Biochemist: This site on dTTP/UTP pyrophosphatase mixes charged and amide side chains with hydrophobic patches and exposed backbone. How does a nanobody grip it without stranding polar groups away from water?

The target: MRIVLASASLRRQELLKRLYNRFDIIISNFDEESVKYNGSPEEYVKELSNGKALDVAQTLDDGAIVIAADTIVVHDNNILLKPKDENDAEKMLKSLSGDIHHVYSGVTVVNTYNGKIVNEAVVTEVKFSELKDEEIKRYIKTGEPMDKAGAYGIQGYGGIFVEKINGSYYNVVGLPLNKLKNMLEEVM

The starting nanobody: QVQLVEYGGGSVQAGGYLRLSCVASGSLSNVFMLGWYRQAPGKERELVASIKSGGNTIYADSVKGRFTISRDNAKNTVYLQMNSLKPEDTAVYYCAATLKTAGGERYWGQGTQVTVSS

Here is the predicted structure of the unmutated complex.
């Protein structure tokens, strides 16, 4: 059975190895700008992951199980995207300091052998400790924030900011493995 | 909403051929794939062939080289050309449409009987 990950994310590729020894990576050409945020983080990430999975699945000549995911950080009802520059990263990290935010991932699994599609969202609550200005500046200098929503990565140096979580750790990294395992069973 | 009606079922002798058609009504703009499924008595419904919106096709191993799925977008019709038929191809054949949204919601036709006698 062919497994395809429709993601360029190295984090998702590493996480998927916990479920499969081998899989193909095919990057989606889905236009993410075509999906508009309507105030529901859950629906937004579900639609994004669905578009990515179907875009890849439609190009395949052989049977496959196609997996896509999309992850956003939400604080004060706002989506925190990848920072535009270091000043933006600093503002984001200061806004998260000492406070709670939520990480939403949408996951879509397409089984082209039987035509089934499963589409779910997962949320994890994340609490940051109070951050000092010097810690924020040191972290930004690592470069780690610049390709990450909310300007941090829990799996890397940004992990020192995370006081606690309620929900899946792997969801915060970018691929909620337990939910994905159940979805893979459901799609069969 | 999509409605699907199958045509072309019937009885043939082994080695024969049939062509099934599935006429869709409603908008197909939100359809991810169209497929033919079959269900023999006492067995689960299985995908026989599918054609995705991009034109790519998938076939069950048991029918590769014998069956061909195609579509005519002008007529909103999907075909299944069934050649070199075998008794084990006997089943009710269903057309289905899988949508791009709504978690892959599927719409089914009522089915058409195909019987292959030895």
């Amino acid at each position: 059975m062919r497994i395809v990950l429709a993601s360029a994310s190295l984090r998702r590729q590493e996480l998927l190895k916990r479920l499969y020894n081998r899989f193909d990576i095919i990057i989606s050409n889905f236009d993410e700008e075509s999906v508009k945020y309507n105030g529901s983080p859950e629906e937004y990430v579900k639609e994004l992951s669905n578009g990515k999975a179907l875009d890849v699945a439609q190009t395949l000549d052989d049977g496959a199980i196609v997996i896509a995911a999309d992850t956003i950080v939400v604080h004060d009802n706002n989506i925190l995207l990848k920072p535009k520059d270091e000043n933006d990263a600093e503002k984001m990290l200061k806004s998260l300091s000492g406070d709670i935010h939520h990480v939403y991932s949408g996951v879509t699994v397409v089984n082209t052998y039987n035509g089934k599609i499963v589409n779910e969202a997962v949320v994890t609550e994340v609490k940051f400790s109070e951050l000092k200005d010097e810690e924020i500046k040191r972290y930004i200098k690592t470069g780690e924030p610049m390709d990450k929503a909310g300007a941090y990565g829990i799996q890397g140096y940004g992990g020192i900011f995370v006081e606690k979580i309620n929900g899946s750790y792997y969801n915060v990294v970018g691929l909620p493995l337990n939910k994905l395992k159940n979805m893979l069973e459901e799609v069969m | 909403q999509v409605q699907l009606v199958e045509y072309g079922g019937g009885s043939v002798q082994a080695g024969g051929y049939l062509r099934l058609s599935c006429v869709a009504s409603g908008s197909l703009s939100n359809v991810f794939m169209l497929g033919w499924y079959r269900q023999a008595p006492g067995k689960e419904r299985e995908l026989v062939a599918s054609i995705k919106s991009g034109g790519n096709t998938i076939y069950a191993d048991s029918v590769k080289g014998r069956f061909t799925i195609s579509r005519d977008n002008a007529k909103n019709t999907v075909y299944l050309q069934m050649n070199s038929l075998k008794p084990e191809d006997t089943a009710v054949y269903y057309c289905a449409a899988t949508l791009k949204t709504a978690g892959g919601e599927r719409y089914w036709g009522q089915g058409t009987q195909v019987t292959v006698s030895s």

Structural biologist: Every structure and change in binding here is computed, not measured. Numbering is sequential along each chain rather than by antibody convention, and edits are always to the binder.

Biochemist: Take threonine 101 to tyrosine, in CDR3, where threonine grazes target Asn50. Should this variant bind worse?

Structural biologist: Yes, far worse, by prediction. No reliable pose emerges, so crowding by the ring is only a guess.

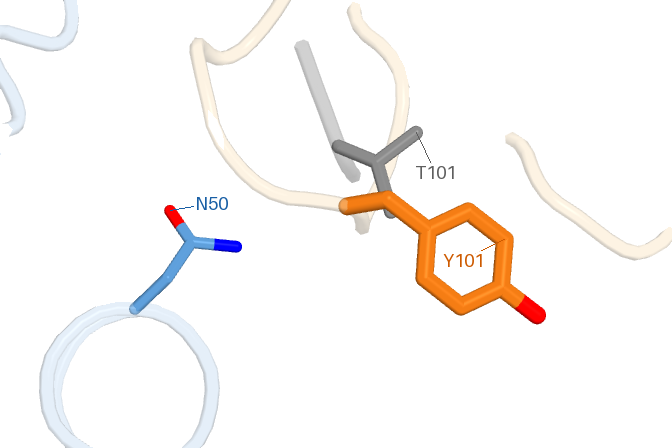
Threonine 101 to tyrosine near target Asn50, with the old side chain gray, the new orange and target residues blue. These views use one predicted model apiece and draw its polar contacts as dashes; the text counts only contacts that most of the models share.

Biochemist: What about lysine 100 to leucine with arginine 106 to glycine? The lysine rests on target Leu54 and hydrogen-bonds through its backbone to Asn50; the arginine bonds to target Asn114's backbone.

Structural biologist: Predicted recognition suffers badly. The complex cannot be placed reliably, and either edit could be responsible.

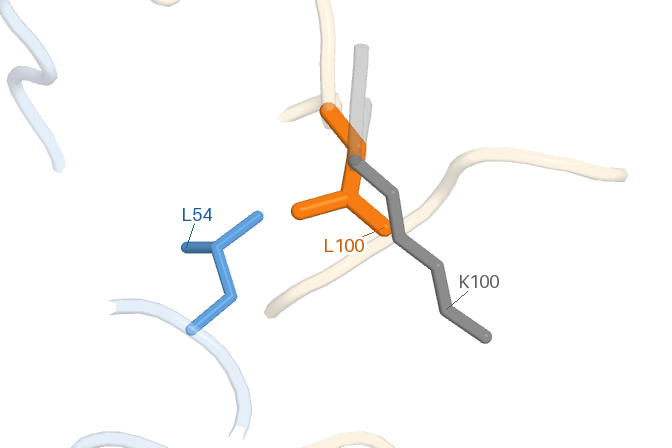
Lysine 100 to leucine, with target Leu54.

Biochemist: How does asparagine 56 to phenylalanine with glycine 103 to valine compare? The CDR2 asparagine lies against target Thr59 and Leu60 and bonds to Asp61; the glycine skims target Ile117 and Asn119.

Structural biologist: It is predicted to bind far worse, with no dependable pose. Added bulk may disturb either loop.

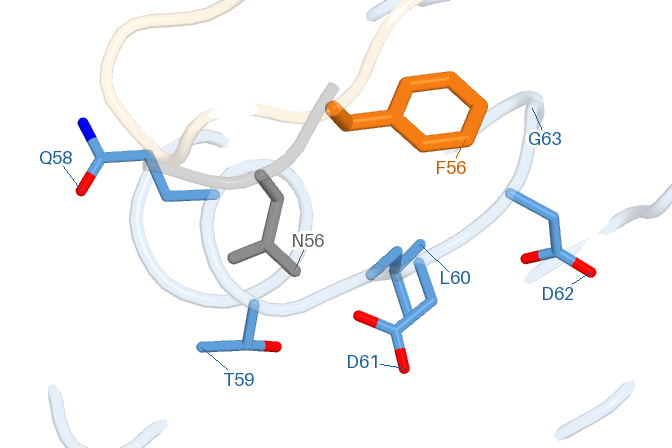
Asparagine 56 to phenylalanine beside target residues Gln58 through Gly63.

Biochemist: Is binding impaired by threonine 98 to isoleucine with arginine 106 to asparagine? The threonine brushes target Gly115 and Ile117; the arginine has its bond to Asn114.

Structural biologist: Yes, severely, in the prediction. There is no trustworthy arrangement to explain why, so the starting design remains the incumbent.

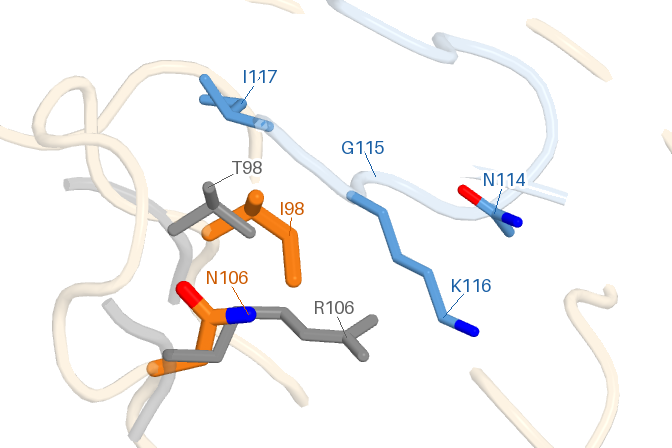
Threonine 98 to isoleucine and arginine 106 to asparagine, with target Asn114 through Ile117.

Biochemist: Is asparagine 56 to glycine with threonine 57 to phenylalanine bad news? The asparagine contacts target Thr59 through Asp61, and the threonine just reaches Asp61.

Structural biologist: No, predicted binding rises, and both edits enter the incumbent. Binder Gly54 and Gly56 now hydrogen-bond backbone to backbone with target Gln58, while Phe57's backbone bonds to target Asp61. Glycine may let CDR2 settle closer, though neither edit is isolated.

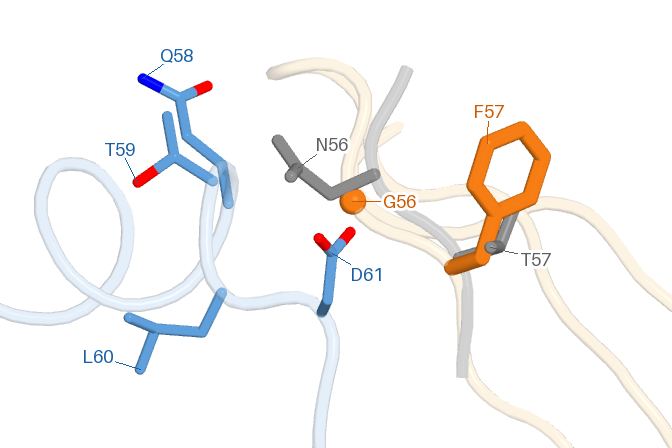
Asparagine 56 to glycine and threonine 57 to phenylalanine, with target Gln58 through Asp61.

Biochemist: Should serine 53 to threonine with glycine 104 to tyrosine bind worse than that? The serine bonds to target Gln58; the glycine grazes target Ile117.

Structural biologist: Yes, far worse, as modelled. Thr53 keeps the bond and Tyr104 leans on target Gly115 and Lys116, but binder Tyr37 and Lys52 lose bonds to the backbones of target Asn114 and Ala57. The pair may shift the whole binder.

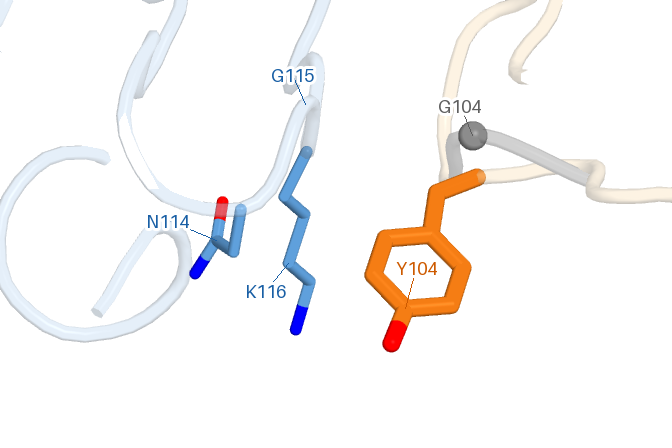
Glycine 104 to tyrosine near target Asn114 through Lys116, with the old binder laid onto the new pose.

Biochemist: How do isoleucine 58 to serine and glycine 103 to tyrosine affect recognition? The isoleucine rests against target Asp62; the glycine skims target Asn50, Ile117 and Asn119.

Structural biologist: Predicted recognition suffers. Both new residues make only glancing contact, and binder Met33 leaves target Gly115. Lost hydrophobic packing or new bulk could be the cause.

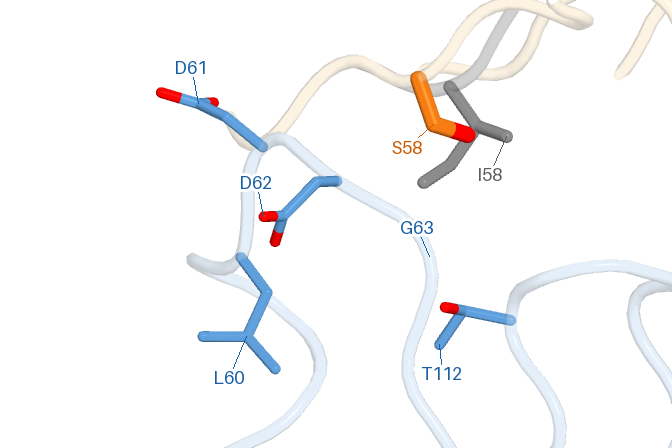
Isoleucine 58 to serine, with target Leu60 through Gly63 and Thr112.

Biochemist: How does arginine 106 to threonine alone compare? In the incumbent, the arginine only brushes target Asn114 through Lys116.

Structural biologist: It is expected to bind worse. Threonine holds no lasting contact, and binder Ala102 loses target Asn119. Arginine's reach may steady CDR3, which would fit both earlier variants that replace it.

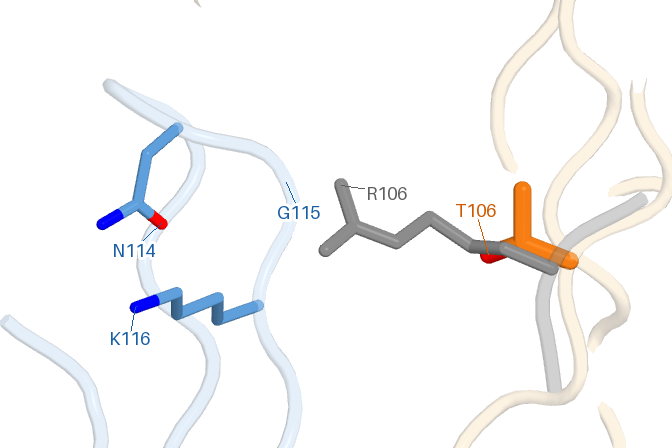
Arginine 106 to threonine, with target Asn114 through Lys116.

Biochemist: Is binding impaired by alanine 102 to proline? That alanine sits against target Asn119.

Structural biologist: Not at all; predicted binding is enhanced, and this becomes the incumbent. Proline keeps Asn119 and adds target Glu47 and Asn50. Its ring probably bridges helix and strand while stiffening CDR3.

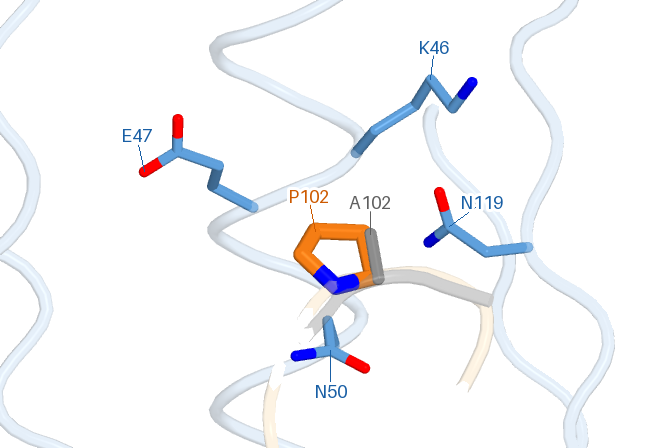
Alanine 102 to proline among target Lys46, Glu47, Asn50 and Asn119.

Biochemist: Is lysine 52 to leucine bad news? The lysine lies on target Ala57 and Gln58 and bonds to Leu60's backbone.

Structural biologist: No, computed binding rises, and leucine joins the incumbent. It retains only the Gln58 packing, so contacts don't explain the gain. Perhaps stripping water from lysine's charge costs more than its hydrogen bonding repays.

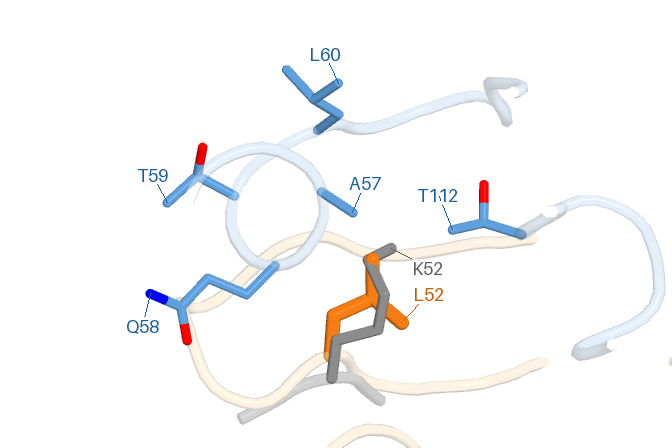
Lysine 52 to leucine, with target Ala57 through Leu60 and Thr112.

Biochemist: Should leucine 52 to lysine with glycine 103 to asparagine bind worse? The leucine contacts target Gln58; the glycine still skims target Asn50, Ile117 and Asn119.

Structural biologist: Yes, far worse, by prediction. Lysine bonds to the backbones of target Ala57 and Leu60, but binder Gly55 loses its bond to Gln58, and Pro102 leaves target Glu47. Restoring lysine presumably costs something, and Asn103, which merely grazes Ile117, may add to that.

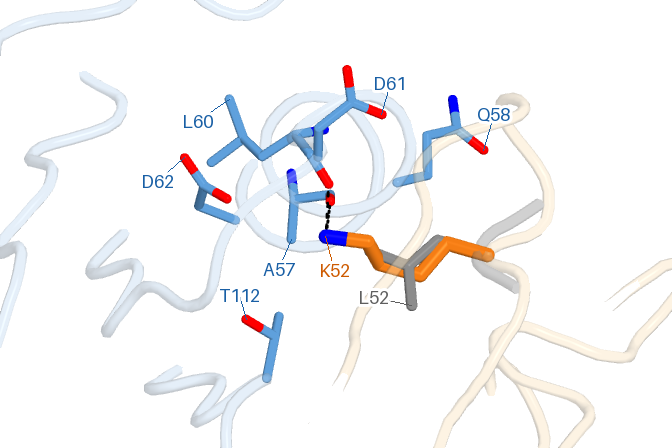
Leucine 52 to lysine, with target Ala57, Gln58, Leu60 through Asp62 and Thr112.

Biochemist: What does glycine 104 to alanine do to recognition? The glycine lightly touches target Ile117.

Structural biologist: Modelled recognition suffers, although alanine now nestles against Ile117. Contacts don't explain this; the loop may need a backbone shape that glycine adopts more easily.

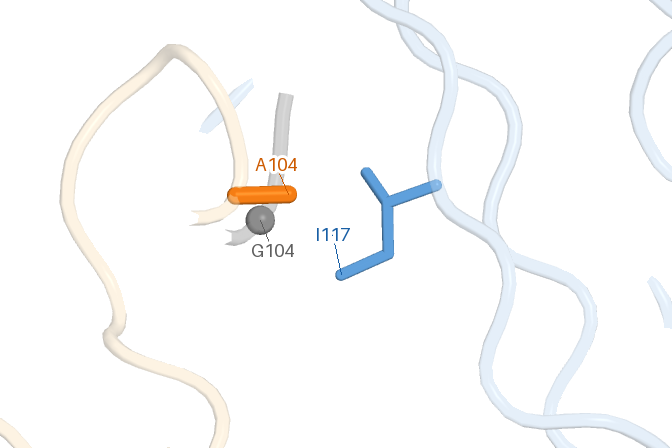
Glycine 104 to alanine beside target Ile117.

Biochemist: And how does glycine 104 to isoleucine compare, from that same light contact?

Structural biologist: It is predicted to bind worse. Isoleucine meets Ile117, but binder Pro102 loses target Asn50 and Asn119, and Phe57 loses a backbone bond to target Asp62. A side chain here seems to cost more than its packing earns.

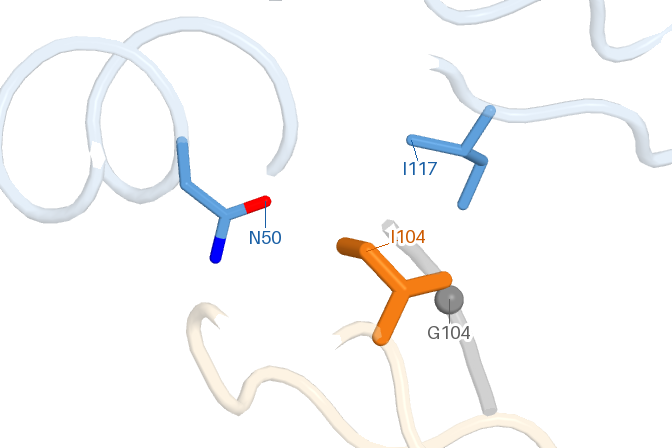
Glycine 104 to isoleucine, with target Asn50 and Ile117.

Biochemist: Is binding impaired by methionine 33 to leucine, in CDR1? The methionine covers target Gly115.

Structural biologist: No, predicted binding is preserved, and the incumbent stays. Leucine hardly reaches Gly115, but binder Leu52 and Ile58 gain contact with target Thr112 and Asp61 respectively, perhaps compensating.

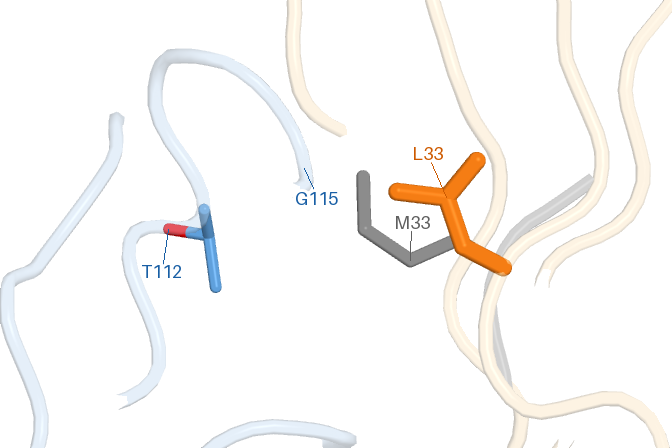
Methionine 33 to leucine, with target Thr112 and Gly115.

Biochemist: Is glycine 55 to threonine bad news? Its backbone bonds to that of target Gln58.

Structural biologist: It's neutral news in the prediction, so glycine stays. Threonine keeps that bond, which needs no particular side chain. Binder Gly54 gains a bond to Gln58 while Phe57 loses one to target Asp62, possibly an even trade.

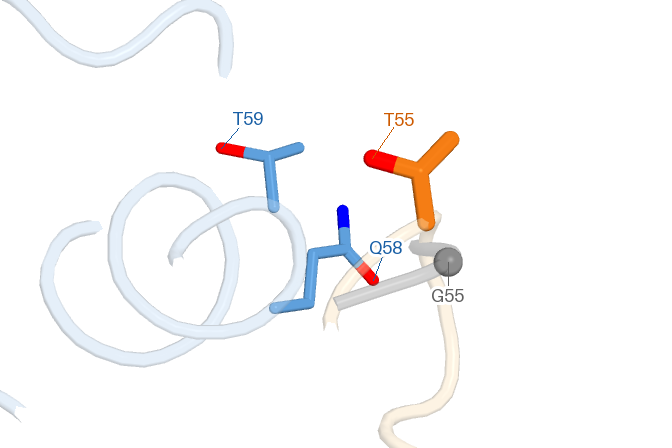
Glycine 55 to threonine, with target Gln58 and Thr59.

Biochemist: Which design is best overall, and what does this target want?

Structural biologist: The best carries Leu52, Gly56, Phe57 and Pro102, and is predicted to bind far better than the start.

Its sequence: QVQLVEYGGGSVQAGGYLRLSCVASGSLSNVFMLGWYRQAPGKERELVASILSGGGFIYADSVKGRFTISRDNAKNTVYLQMNSLKPEDTAVYYCAATLKTPGGERYWGQGTQVTVSS

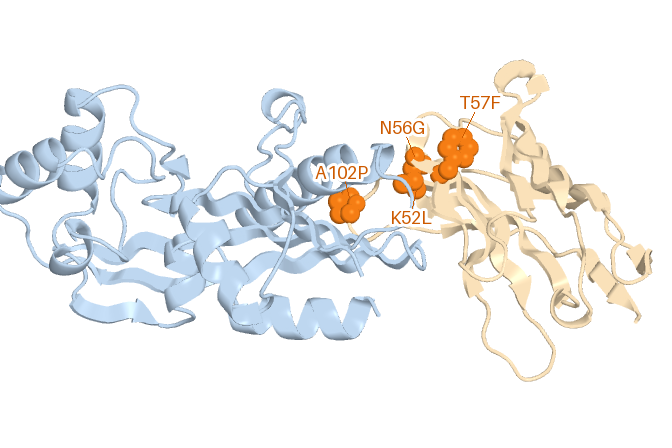
The final complex, target pale blue and binder pale orange, with side chains that differ from the start as orange spheres.

Structural biologist: The predictions favor a CDR2 that meets the target largely through backbone. Binder Gly54 through Gly56 and the hydroxyl-bearing Ser53 bond to target Gln58, and Phe57's backbone engages target Asp61 and Asp62. Beside them, position 52 prefers hydrophobic leucine to lysine, while 55 tolerates threonine.

Binder Phe32 supplies an aromatic ring for the patch around target Leu54, Val110 and Ile117, and 33 accepts methionine or leucine. Framework Tyr37 and Leu47 hold target Asn114. In CDR3, Lys100 meets target Asn50 and Leu54, proline suits 102, and the long Arg106 reaches target Gly115's backbone.

The predictions argue against tyrosine at binder position 101, shortening 106, or adding a side chain at 104. Glycine also looks safest at 103, though it is only ever replaced alongside another edit. Extra contact helps little here if it costs the loops their fit.